# Nanobody design review: a DUF1476 domain-containing protein

Target, a DUF1476 domain-containing protein from Caulobacteraceae: MSTFDDRERGFERKFALDQEQEFTASVRRNRALGQWAAGLMGLQGGHVDEYAQAVVKSDFELPGDEDVLRKVFEDLKGSGVTITEGEVRMKMAELLAQAREGVRKGD

Starting nanobody, numbered sequentially along the chain: EVQLVESGGGLVQPGRSLTLSCAASGFPFSNYIMGWYRQAPGKQRELVAAILIKKAFYADSVKGRFTISRDNAKNSIYLQMNSLRPEDTALYYCAALDILTLRYDYWGQGTQVTVSS

This is the structural model for those sequences.
Amino acid sequence: MSTFDDRERGFERKFALDQEQEFTASVRRNRALGQWAAGLMGLQGGHVDEYAQAVVKSDFELPGDEDVLRKVFEDLKGSGVTITEGEVRMKMAELLAQAREGVRKGD
Amino acid sequence: EVQLVESGGGLVQPGRSLTLSCAASGFPFSNYIMGWYRQAPGKQRELVAAILIKKAFYADSVKGRFTISRDNAKNSIYLQMNSLRPEDTALYYCAALDILTLRYDYWGQGTQVTVSS
Repeated sequence: MSTFDDRERGFERKFALDQEQEFTASVRRNRALGQWAAGLMGLQGGHVDEYAQAVVKSDFELPGDEDVLRKVFEDLKGSGVTITEGEVRMKMAELLAQAREGVRKGD
Repeated sequence: EVQLVESGGGLVQPGRSLTLSCAASGFPFSNYIMGWYRQAPGKQRELVAAILIKKAFYADSVKGRFTISRDNAKNSIYLQMNSLRPEDTALYYCAALDILTLRYDYWGQGTQVTVSS
């Protein structure tokens, strides 16, 4: 992205994402979280995509991000992956920051 | 051929209600997050509400006034708009976000809502 384009867009969008961008970032975070967890569980091929879709869908069942956290943590634990709820929460935060950056850049 | 066809827009007085409909065809409807979006002249589009299963997401400006619903048997979504305000004036259109690719694959043409005395 050119320096000139960054300056113009920066003046208009520098401080915050709008609500559509936050929604998009949340959905992208959930897919990335599902892909990450599928990798830890040893899923391959189309099973990674299926799991990532299930993680995305779980955010549309109850309010907040706690359904997503609970689903992924319990699935990892049930698969025998050694991980804490806190570690999953940290990964969710990392992936959300990455998704927000991607949405801000127009990816 | 894919179609998203909005209807139900019109001119209404502040404080009144409208119900918008979006009928979808030509794609696997249940695999898409469906949303209502709006754009006023000279402004960027904004997400109004989105739904996949039971939980809906709402923009803060419409929470408590608007309700999105989804009927997979009719391949349709609806937007019940209560307590309409002049700032709700916009072209309202539906869009489909693919849960696999996370792209907005389809957009409707829109239905105009005008809130004015």

All structures and binding effects here are computational predictions, with no experimental measurements behind them.

## K55L

K55L, in the binder's CDR2, is predicted to weaken binding. The lysine forms a salt bridge with target D59 and hydrogen bonds to the backbone of target D59 and G64. Leucine keeps the main-chain bond to target F60 and lies against F60, L62 and P63, but this nonpolar contact apparently cannot replace the charged tip.

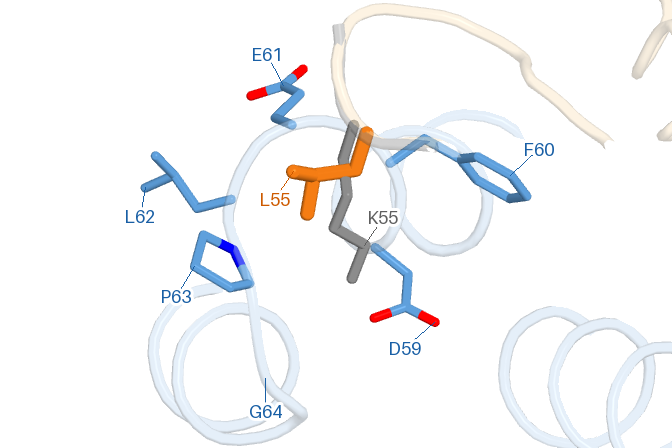
K55L, with the old side chain in gray, the new one in orange and target residues D59 through G64 in blue. Throughout, dashed lines are the polar contacts of just the one model drawn; some don't hold up in repeat predictions, and the text doesn't count them.

## L102D

In CDR3, L102D is predicted to be harmful. Leucine rests on target V27, R28 and R31, whereas aspartate engages only R28. It gains a salt bridge there, but covering the valine and the arginine stems is probably worth more.

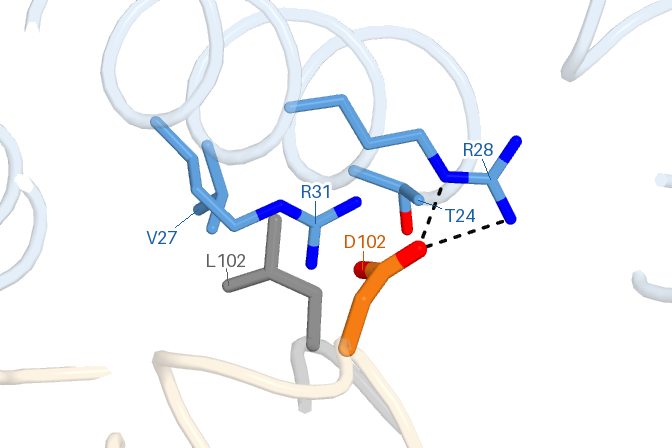
L102D beside target T24, V27, R28 and R31.

## I53W

The CDR2 change I53W is predicted to be damaging. Isoleucine touches target E61, and tryptophan exchanges that contact for target F60. The large ring seems to move the contact without broadening it.

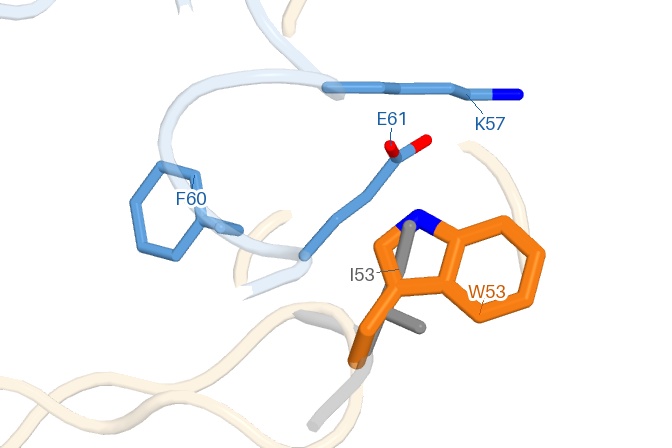
I53W with target K57, F60 and E61.

## I53L

At the same position, I53L is predicted to strengthen binding. Leucine keeps target E61 and also reaches K57 and F60. It has the same volume as isoleucine but branches farther from the backbone, which may let it spread across this patch. This mutant becomes the parent.

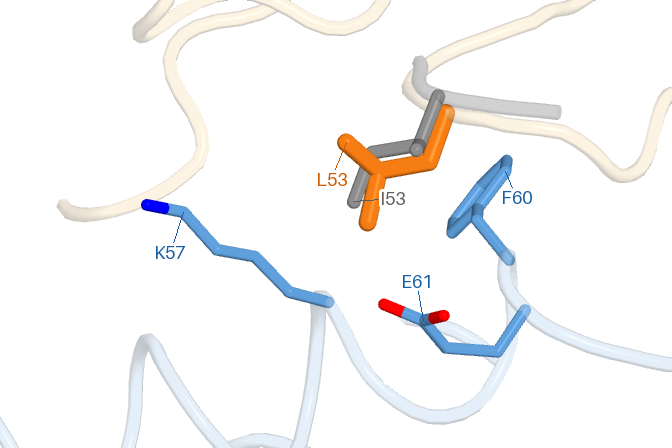
I53L with target K57, F60 and E61.

## I99W

I99W, in CDR3, is predicted to be very harmful. In the parent, isoleucine sits against target Q53, V56 and K57. Tryptophan lies farther along that helix, adding D49 and A52 but leaving K57. Hydrogen bonds from binder K55 to target G64 and from binder T101 to target R31 also disappear, suggesting that the ring's bulk disturbs the wider fit.

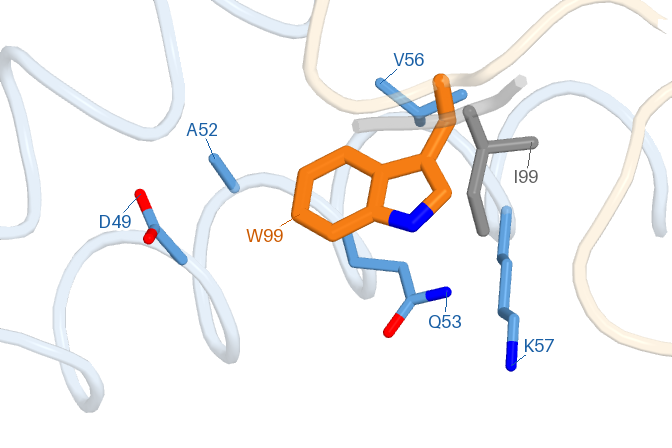
I99W along target D49, A52, Q53, V56 and K57.

## L102D with L53 in place

On the parent carrying L53, L102D is predicted to weaken binding sharply. Aspartate again trades contact with target V27 and R31 for a salt bridge to R28, and the backbone of binder T101 loses its hydrogen bond to target R31. The site appears to prefer a hydrophobic side chain despite its arginines.

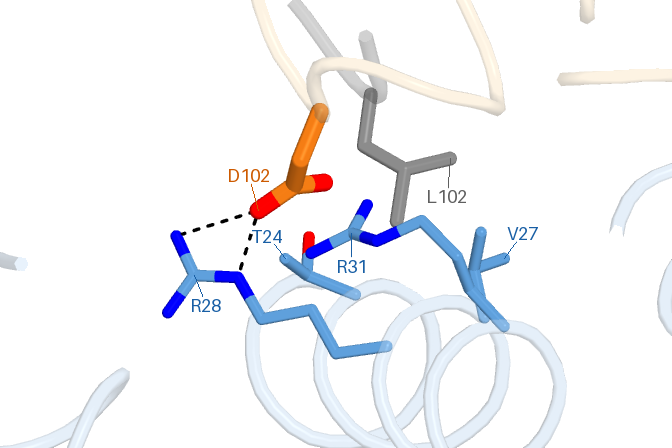
L102D among target T24, V27, R28 and R31.

## F57I

The CDR2 mutant F57I is predicted to be strongly damaging. Both side chains touch target F23, but isoleucine presumably covers that ring less well than another aromatic does. Elsewhere, binder L53 loses target E61, and binder K55 loses its hydrogen bond to target G64.

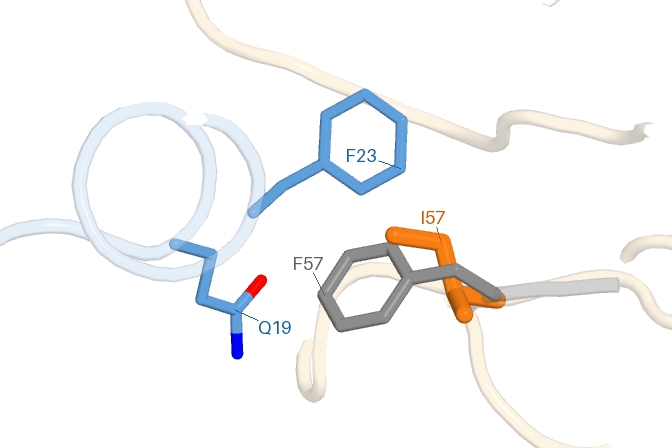
F57I near target Q19 and F23.

## L53E

L53E is predicted to be harmful. Glutamate forms a salt bridge with target K57 in place of leucine's packing across K57, F60 and E61. Binder K54 and K55 also lose hydrogen bonds to the backbone of target F60 and D59, respectively. The charge pair is probably poor compensation for a less well seated loop.

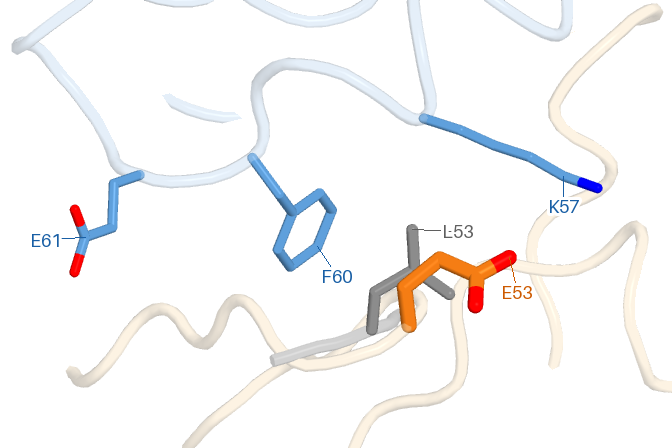
L53E with target K57, F60 and E61.

## I33F

In CDR1, I33F is predicted to weaken binding greatly. Isoleucine fits against a hydrophobic cluster of target F23, V27 and F60. Phenylalanine keeps these and adds target V56, but the salt bridge from binder R45 to target E20 breaks, binder L47 leaves target F23, and binder L52 leaves target K57. The larger side chain may wedge the surfaces apart.

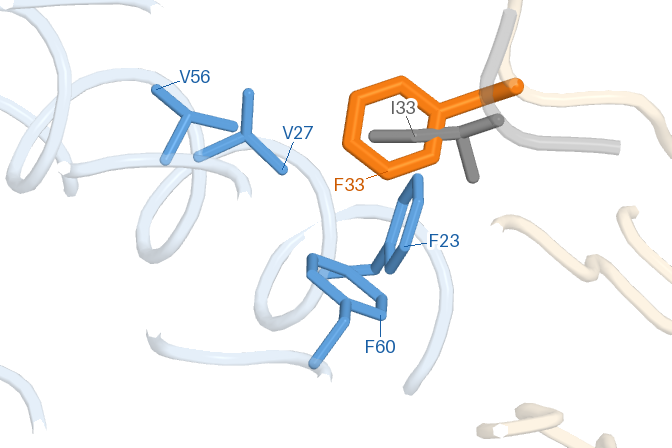
I33F among target F23, V27, V56 and F60.

## L53V

Shortening the side chain with L53V is predicted to be damaging. Valine retains target F60 but gives up K57 and E61, probably for lack of reach. A new hydrogen bond from binder N31 to target K57 does not appear to make up the difference.

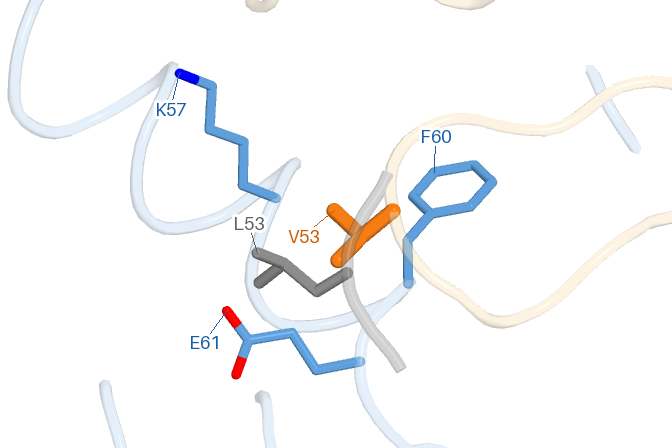
L53V with target K57, F60 and E61.

## I33V

I33V is predicted to be very harmful. Valine is only one carbon smaller, yet it loses target V27 and F60 and touches just F23. Isoleucine's extra length seems necessary to span the cluster.

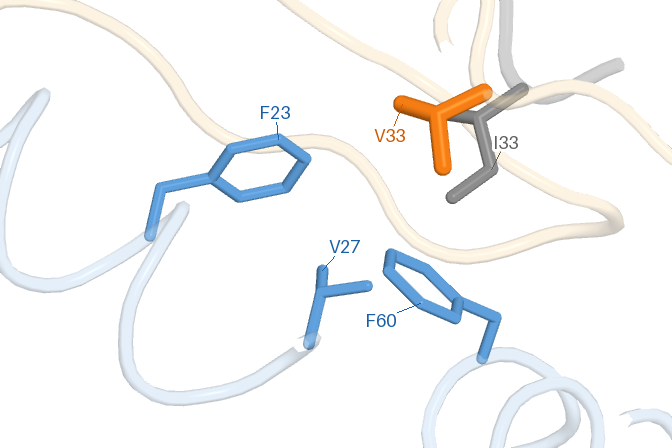
I33V among target F23, V27 and F60.

## L52W

The CDR2 change L52W is predicted to weaken binding substantially. Leucine lies against target K57 and F60, and tryptophan adds V56. However, binder K55 loses target L62 and its hydrogen bond to target G64, while binder I99 loses target K57. Making room for the ring probably displaces its neighbours.

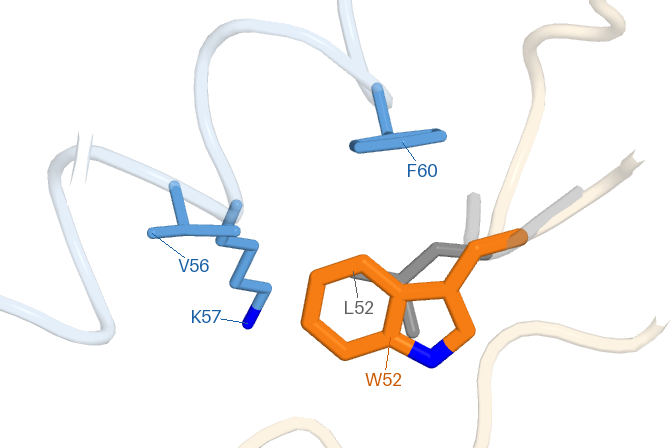
L52W beside target V56, K57 and F60.

## L102I

L102I is predicted to be advantageous. Isoleucine meets target V27, R28 and R31 just as leucine does, so the contacts do not explain the gain, though a subtly better fit is possible. The change joins I53L in the parent.

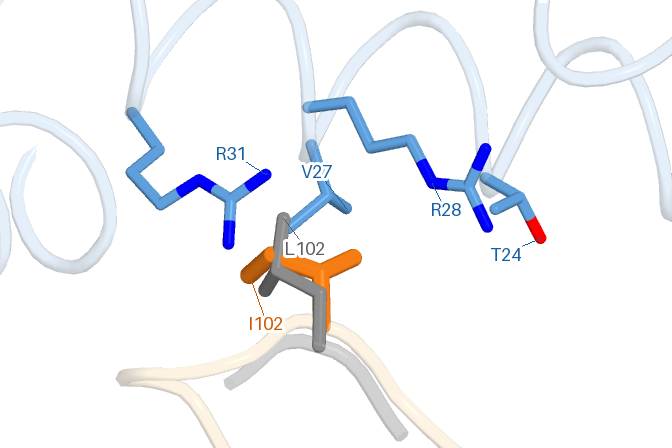
L102I beside target T24, V27, R28 and R31.

## I33L

I33L is predicted to be severely damaging. Leucine holds target F23 and F60 but misses V27. Target E20 also loses its salt bridge with binder R45, while gaining a hydrogen bond from binder Y37. Since side-chain volume is unchanged, the branching pattern is the likely cause.

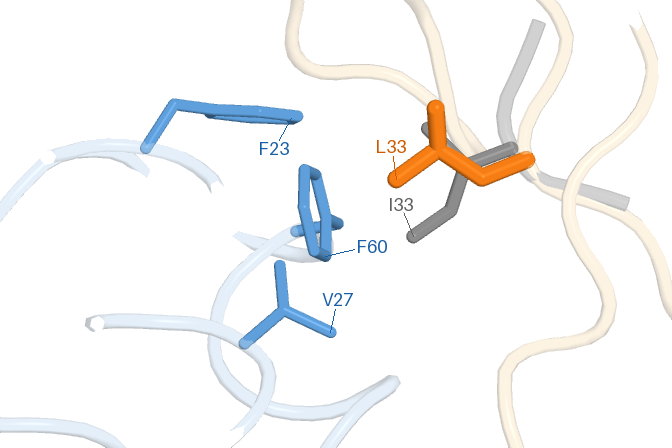
I33L among target F23, V27 and F60.

## L100S

The CDR3 change L100S is predicted to be helpful. Serine keeps the backbone hydrogen bond to target R31 and the contact with target Q53, dropping only leucine's contact with target D49. No new contact accounts for the result, but a small polar residue may suit these polar surroundings better. S100 is carried forward with L53 and I102.

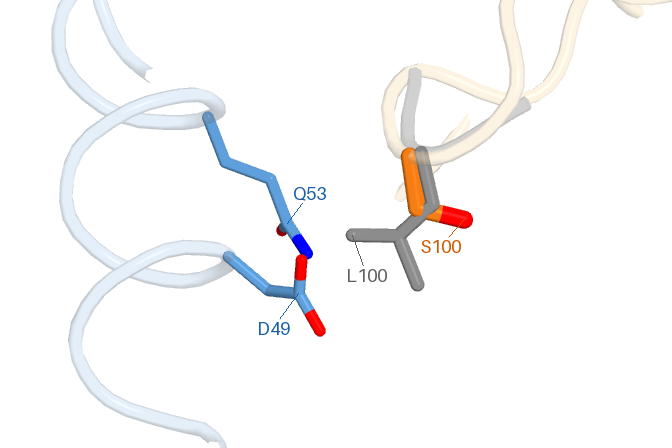
L100S near target D49 and Q53.

## I33F with S100 and I102 in place

On the updated parent, I33F is predicted to be highly harmful. Isoleucine still bridges target F23, V27 and F60 in the parent, but the mutant cannot be placed reliably on the target, so its contacts cannot be interpreted.

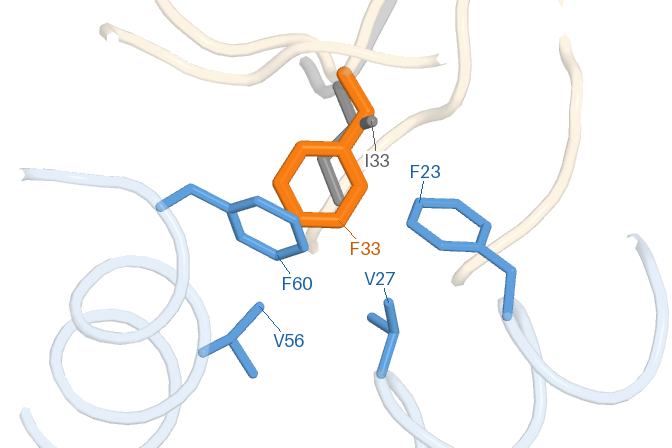
I33F with target F23, V27, V56 and F60.

## A59W

A59W, in CDR2, is predicted to weaken binding markedly. Alanine only grazes target Q19, whereas tryptophan packs against it. The contacts leave the penalty unexplained, although a large aromatic may be ill suited to this polar spot.

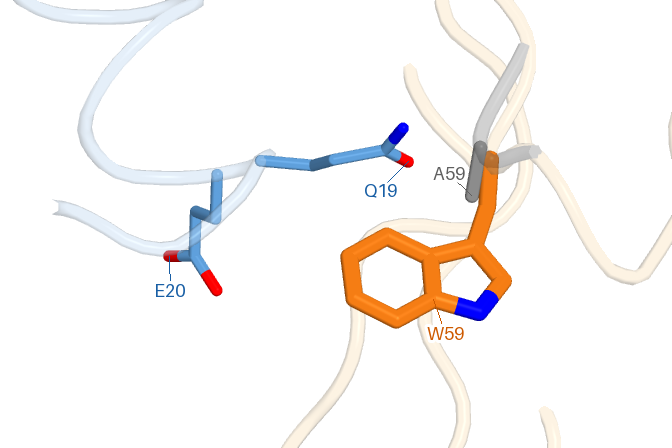
A59W near target Q19 and E20.

## I102Y

I102Y is predicted to be very damaging. Tyrosine keeps target V27 and R31 and reaches V56, but a backbone hydrogen bond replaces the packing on target R28. Binder S100 also comes away from target Q53, suggesting that the long ring shifts CDR3.

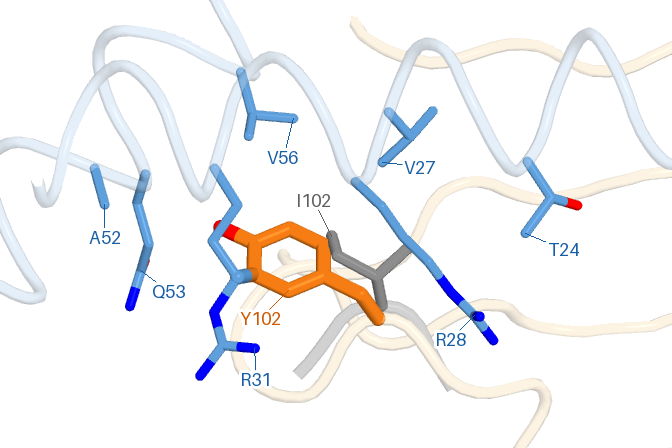
I102Y with target residues including V27, R28, R31, Q53 and V56.

## L52I

The change L52I is predicted to be strongly harmful. Where leucine sits firmly on target K57 and F60, isoleucine only brushes V56, K57 and D59. Target F60 also loses its contact with binder I33 and its main-chain bond to binder K54, and binder L53 leaves target E61. Branching next to the backbone may keep CDR2 from settling.

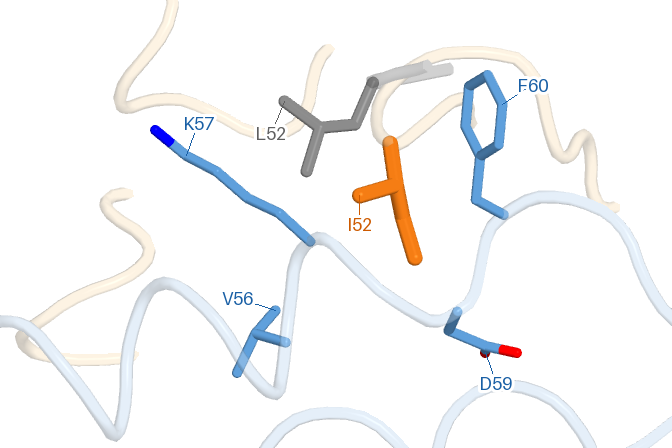
L52I beside target V56, K57, D59 and F60.

## I53L/L100S/L102I

The best design carries I53L/L100S/L102I. Together these changes are predicted to strengthen binding greatly over the starting nanobody, and the interface is modelled with confidence.

Final sequence: EVQLVESGGGLVQPGRSLTLSCAASGFPFSNYIMGWYRQAPGKQRELVAAILLKKAFYADSVKGRFTISRDNAKNSIYLQMNSLRPEDTALYYCAALDISTIRYDYWGQGTQVTVSS

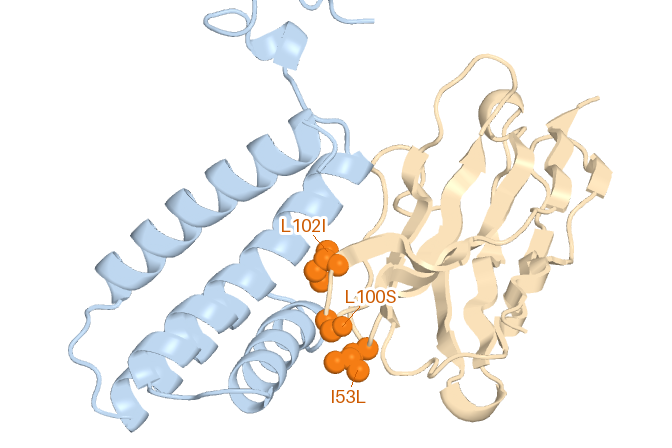
The whole final complex, with the target in pale blue, the binder in pale orange and the I53L/L100S/L102I side chains as orange spheres.

## What this target wants from a binder

The predictions favor a closely fitted hydrophobic surface over target F23, V27 and F60. Binder position 33 does best with isoleucine, as valine, leucine and phenylalanine all carry large penalties. Binder F57, preferred over isoleucine, joins L47 and A50 in covering target F23.

Around target K57 to G64, the models favor leucine at binder positions 52 and 53, main-chain bonds from binder K54 and K55 to target F60, and the lysine's charge at 55 for target D59. In CDR3, they favor isoleucine at 99 against the target's Q53 to K57 helix, serine at 100 with its backbone bonded to target R31, and isoleucine at 102 over target V27, R28 and R31. Binder Y37, R45 and L47 contact target E20, and binder D60 bonds to target Q19, though no mutant tests these positions.

The predictions argue against larger aromatics at binder positions 33, 52, 53, 59, 99 and 102, and against trading packing for a salt bridge at 53 or 102. They also treat leucine and isoleucine as distinct choices, with leucine favored at 52 and 53 and isoleucine at 33 and 102.